Substitutions in an antibody Fv against a FeoA-like protein

The site on this target, a ferrous iron transporter FeoA-like domain-containing protein from Verrucomicrobiaceae, posed a problem of mixed chemistry. Leucine and isoleucine side chains lay among asparagines, arginines and an aspartate, so a binder had to cover hydrophobic surface without leaving buried polar groups short of partners.

Target sequence: MSNLALHLERDSALTLSQASTGCDFQIRAVDGPACRQLRDIGFCEQMRVRKLTNGRNMLCTVCGTRLALSKDLADQIQVIPA

Starting Fv: VH: QVQLVQSGPEVKKPGTSMKISCKASGFPITELSIQWVRQARGQRLEWIGWIELGSDNTNYAQKFQERVTITRDMSTSTAYMELSSLRSEDTAVYYCAAEADPEYDKDYWGQGTLVTVSS VL: DIQMTQSPSSLSASVGDRVTITCRASQSVLSSINWYQQKPGRAPKLLIYANSNLESGVPSRFSGSGSGTDFTLTISSLQPEDFATYYCQQVFVFPMTFGQGTKLEIK

Structures and outcomes were all computed rather than measured, with each substitution's effect inferred from how a model rated the predicted interface. Numbering is sequential along each chain, and binder residues are marked VH or VL. Each variant was made from, and compared with, the best design so far, called the reference.

Lysine in place of VH Asn59, in CDR-H2, gave a poorer predicted binder. The asparagine had only grazed target Arg66. The variant could not be placed reliably, but a positive charge beside that arginine was a plausible cause.

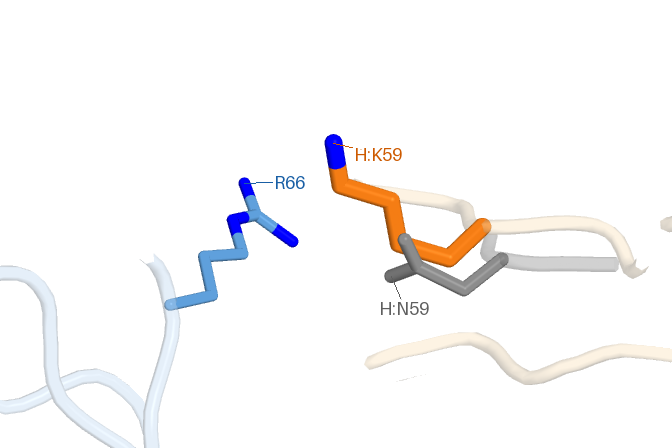
Lysine (orange) in place of VH Asn59 (gray), with target Arg66 (blue). Dashes in these pictures mark polar contacts in a single prediction; the text follows the consensus of the predictions, so the two can differ.

Arginine in place of VL Asn53, in CDR-L2, was predicted to boost binding. Where the asparagine had scarcely reached target Asp72, the longer, positive side chain formed a salt bridge, the likely source of the gain. VL Val93 also picked up contact with target Leu67. This variant became the reference.

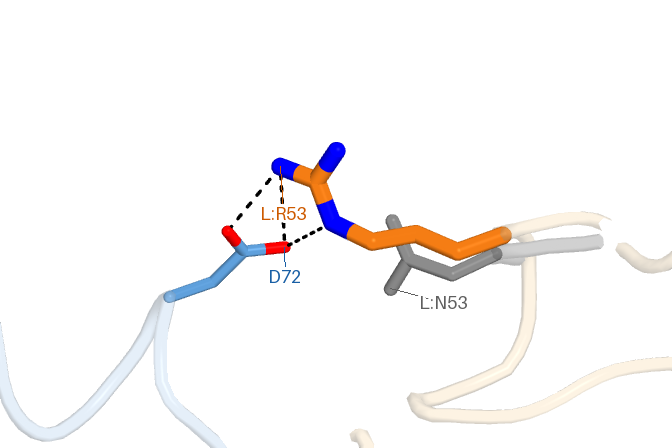
Arginine in place of VL Asn53, with target Asp72.

With phenylalanine in place of VL Leu30, in CDR-L1, predicted binding was far weaker. The leucine had nestled against the target's helical residues Gln37, Leu38 and Leu73. No dependable pose emerged, though a rigid aromatic ring may have been too bulky for that space.

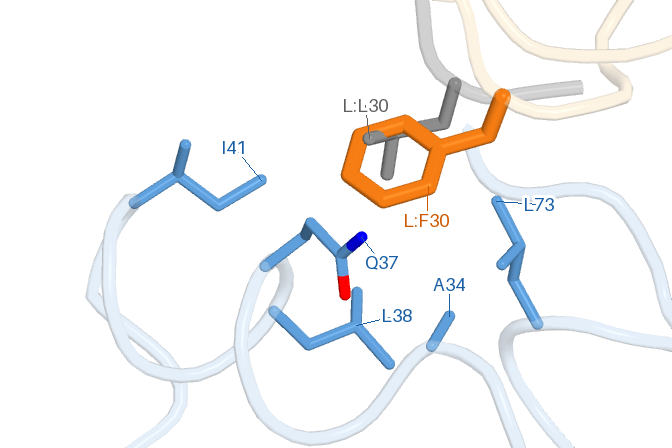
Phenylalanine in place of VL Leu30, with target Gln37, Leu38 and Leu73.

Histidine in place of VH Asp107, in CDR-H3, was predicted to diminish binding. The aspartate had made only marginal contact with target Arg56, and the variant's placement was uncertain, so contacts explained little. Losing a negative charge near the arginine may have mattered, since charges attract without touching.

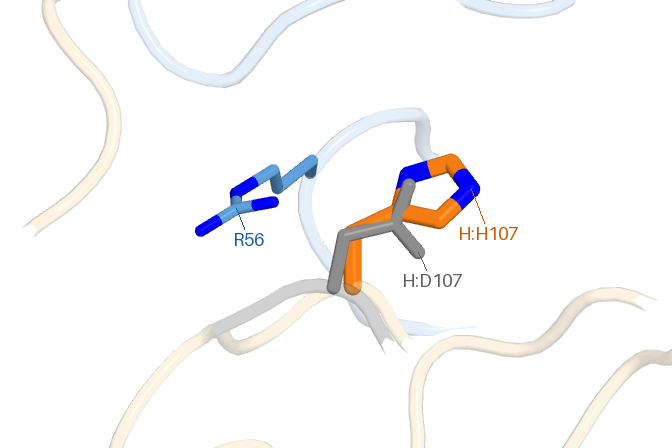
Histidine in place of VH Asp107, with target Arg56.

Valine in place of VL Phe92, in CDR-L3, made a poorer predicted binder. The phenylalanine had rested against target Ile41 and Leu69 while its backbone hydrogen-bonded to that of target Ala68. The new pose was unreliable, but a short, beta-branched valine may have failed to reach the hydrophobic surface.

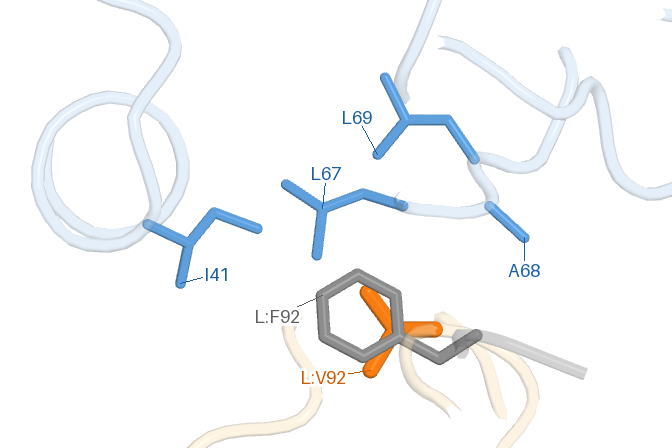
Valine in place of VL Phe92, with target Ile41, Leu67, Ala68 and Leu69.

Lysine in place of VL Tyr49, a framework residue, left predicted binding much weaker. The tyrosine had lain against target Arg56. Although the model settled on no clear arrangement, exchanging a ring suited to arginine for a like charge probably turned a useful contact into a repulsion.

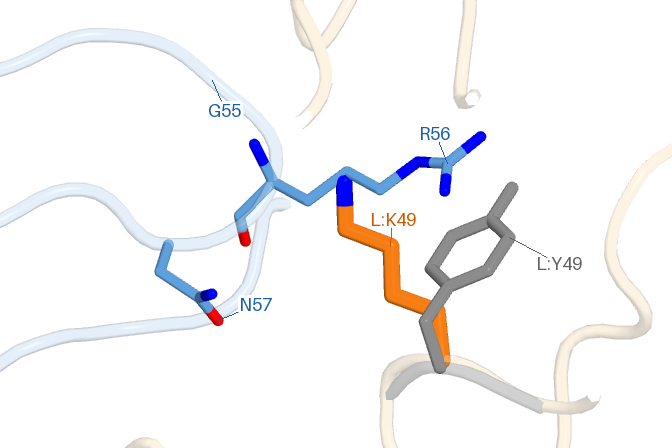
Lysine in place of VL Tyr49, laid onto the earlier design's pose, with target Gly55, Arg56 and Asn57.

Isoleucine in place of VL Leu30 produced a better predicted binder. Both isomers touched target Gln37, Leu38 and Leu73, so the contacts did not explain the gain. Moving the branch nearer the backbone may have refined the fit without adding volume. The substitution joined VL Arg53 in the reference.

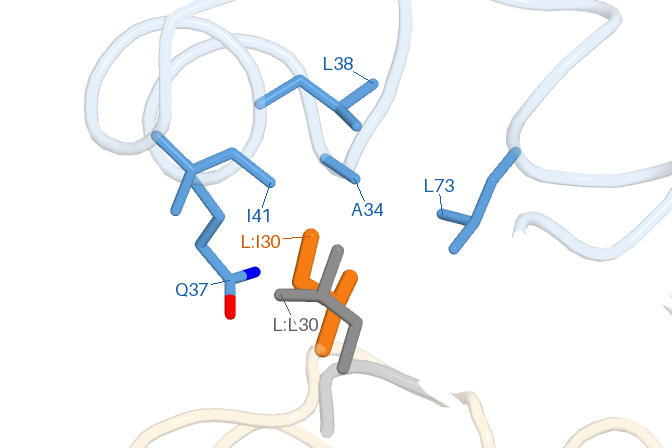
Isoleucine in place of VL Leu30, with target Gln37, Leu38 and Leu73.

Leucine in place of VL Val93, in CDR-L3, left predicted binding about the same. Either side chain met target Leu67, while contacts were lost between VH Pro102 and target Asn54 and between VL Phe92 and target Leu67. The extra carbon apparently brought no net benefit, and valine stayed.

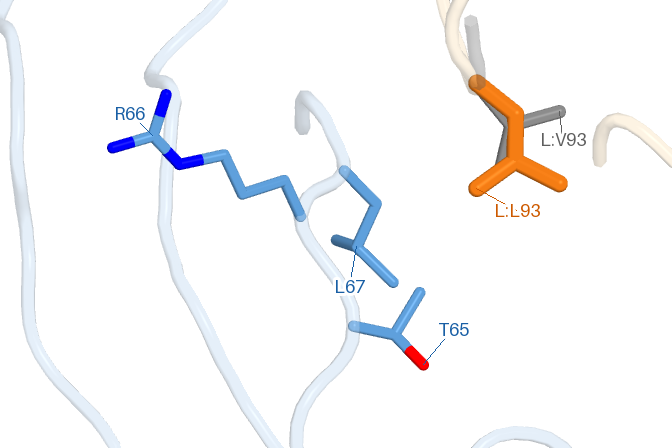
Leucine in place of VL Val93, with target Thr65, Arg66 and Leu67.

With leucine in place of VL Phe92, predicted binding was stronger. In the current reference the phenylalanine had touched target Ile41 and Leu67. Leucine gave up the latter but kept Ile41 and the backbone hydrogen bond to target Ala68. No new contact accounted for the gain; perhaps leucine offered the reach that valine lacked while fitting more easily than a ring. It was carried forward.

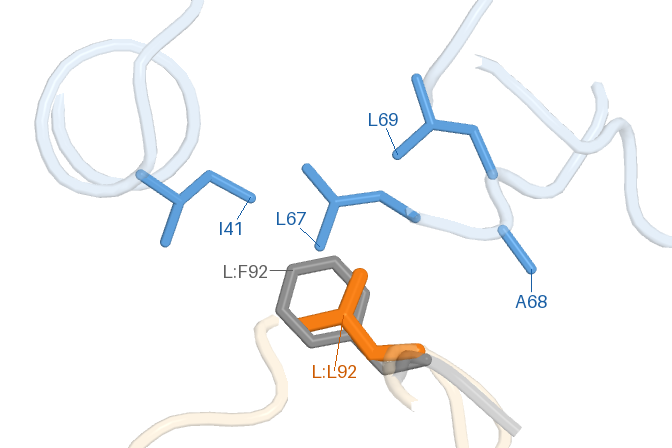
Leucine in place of VL Phe92, with target Ile41, Leu67, Ala68 and Leu69.

Aspartate in place of VH Glu52, in CDR-H2, made little difference to predicted binding. The glutamate had contacted target Thr53 and Leu59 and formed a salt bridge with target Arg66. The shorter acid kept only Thr53, and VL Phe94 also lost contact with Arg66. That suggested the salt bridge contributed little by itself, at least while an acid remained nearby. The reference kept glutamate.

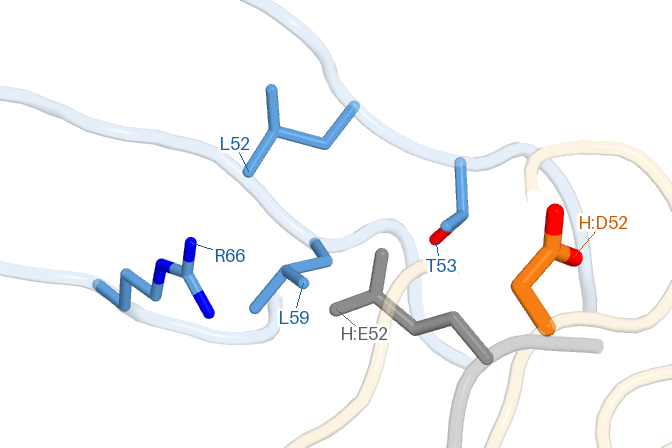
Aspartate in place of VH Glu52, with target Thr53, Leu59 and Arg66.

Glutamate in place of VH Asp107 gave a comparable predicted binder and was not adopted. Both acids only brushed target Arg56. Taken with the histidine result, this suggested that charge mattered more here than length.

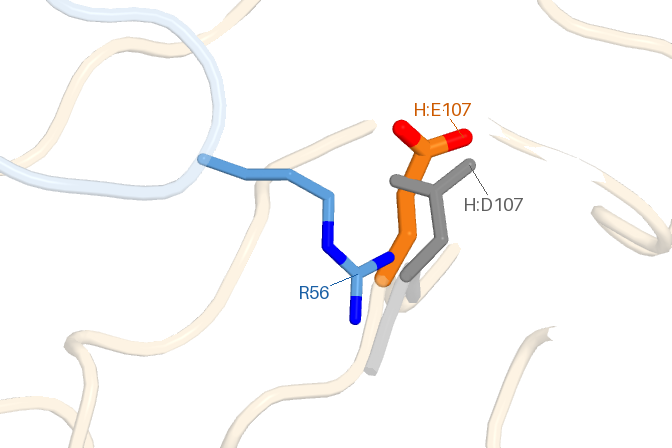
Glutamate in place of VH Asp107, with target Arg56.

Serine in place of VL Val93 was predicted neither to boost nor to diminish binding. The small polar side chain lost most of valine's contact with target Leu67. With leucine and serine both tolerated, that contact seemed to carry little weight, and the reference was unchanged.

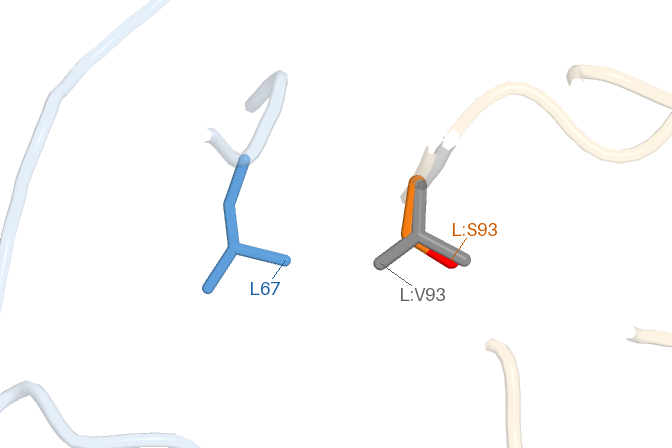
Serine in place of VL Val93, with target Leu67.

With aspartate in place of VH Glu99, in CDR-H3, predicted binding held steady. The shorter acid preserved the packing and hydrogen bonds to target Asn57, including the bond to its backbone. Around it, target Arg56 gained a hydrogen bond from the backbone of VH Ala100 and lost the one from that of VH Asp105. VH Pro102 traded target Gly55 for Arg56, which VL Leu46 now touched too. These changes seemed to balance, and glutamate was retained.

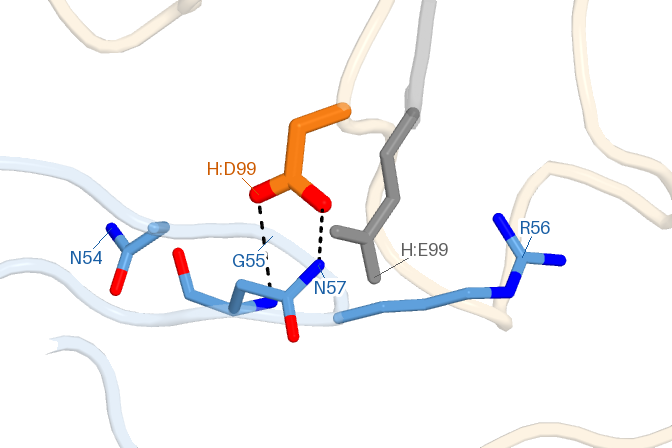
Aspartate in place of VH Glu99, with target Asn54, Gly55, Arg56 and Asn57.

Tyrosine in place of VL Ile30 gave a far poorer predicted binder. In the reference, isoleucine had sat against target Gln37 and Leu73. The variant had no trustworthy pose, but it echoed the phenylalanine result and strengthened the inference that this helical surface had no room for an aromatic ring.

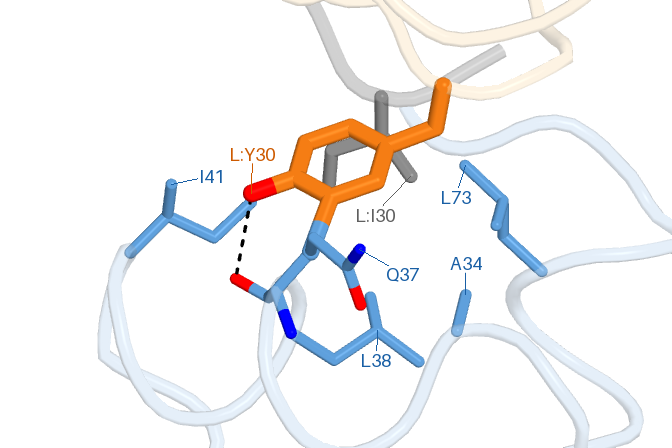
Tyrosine in place of VL Ile30, with target Gln37, Leu38 and Leu73.

Histidine in place of VL Tyr49 left predicted binding essentially unchanged. It lay against target Arg56 as the tyrosine had. Set beside the lysine result, this implied that a flat, largely neutral ring suited the arginine and that the hydroxyl was dispensable. Tyrosine stayed in the reference.

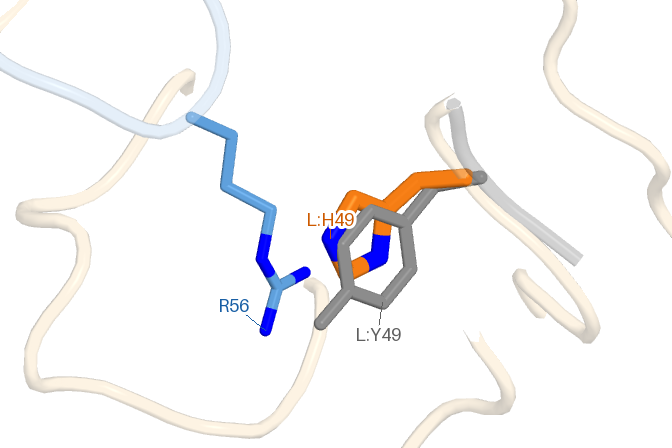
Histidine in place of VL Tyr49, with target Arg56.

Glycine in place of VL Val91, in CDR-L3, was predicted to diminish binding sharply. The valine had pressed against target Asn57, whereas glycine made only a glancing contact with target Ala68. Across the Fv, VH Glu52 lost both target Leu59 and its salt bridge to target Arg66, which gained a hydrogen bond to the backbone of VH Thr58. Since the same losses had been tolerated with VH Asp52, the likelier causes were the missing valine packing and a looser loop.

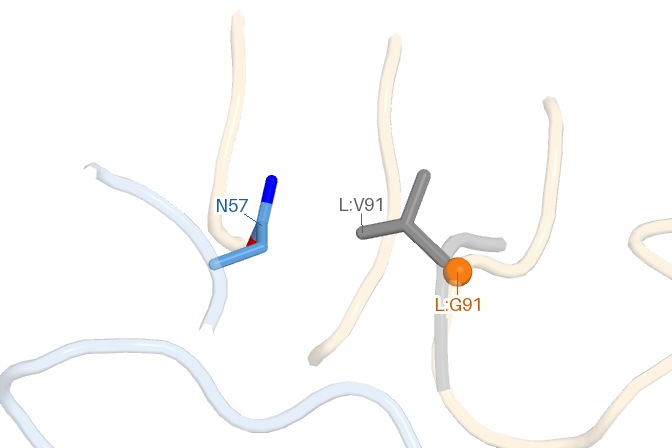
Glycine in place of VL Val91, with target Asn57.

The best design overall carried three substitutions, all in VL: isoleucine in place of Leu30, arginine in place of Asn53 and leucine in place of Phe92. It was a far better predicted binder than the starting Fv, and its interface was modelled with confidence.

Final Fv: VH: QVQLVQSGPEVKKPGTSMKISCKASGFPITELSIQWVRQARGQRLEWIGWIELGSDNTNYAQKFQERVTITRDMSTSTAYMELSSLRSEDTAVYYCAAEADPEYDKDYWGQGTLVTVSS VL: DIQMTQSPSSLSASVGDRVTITCRASQSVISSINWYQQKPGRAPKLLIYANSRLESGVPSRFSGSGSGTDFTLTISSLQPEDFATYYCQQVLVFPMTFGQGTKLEIK

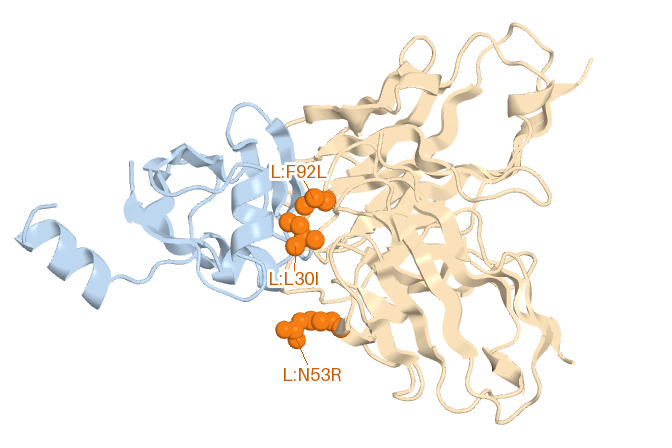
The final complex, with the target pale blue, the binder pale orange and the side chains that differ from the start as orange spheres.

Against this target's helices, the predictions favored medium-sized aliphatic side chains and a complementary charge: isoleucine at VL 30 against Gln37 and Leu73, leucine at VL 92 against Ile41 with its backbone paired to Ala68, and arginine at VL 53 reaching Asp72. At the target's polar loop, they favored a ring at VL 49 and an acid at VH 107 near Arg56, and valine at VL 91 against Asn57, which either acid at VH 99 could hydrogen-bond. VL Glu55 and VH Asp105 also engaged target Arg56, though neither was varied. VL 93 was permissive, and VH 52 accepted either acid. The changes to avoid, by these predictions, were aromatic bulk at VL 30, shrinking VL 91 to glycine or VL 92 to valine, histidine at VH 107, and lysine facing target Arg56 or Arg66.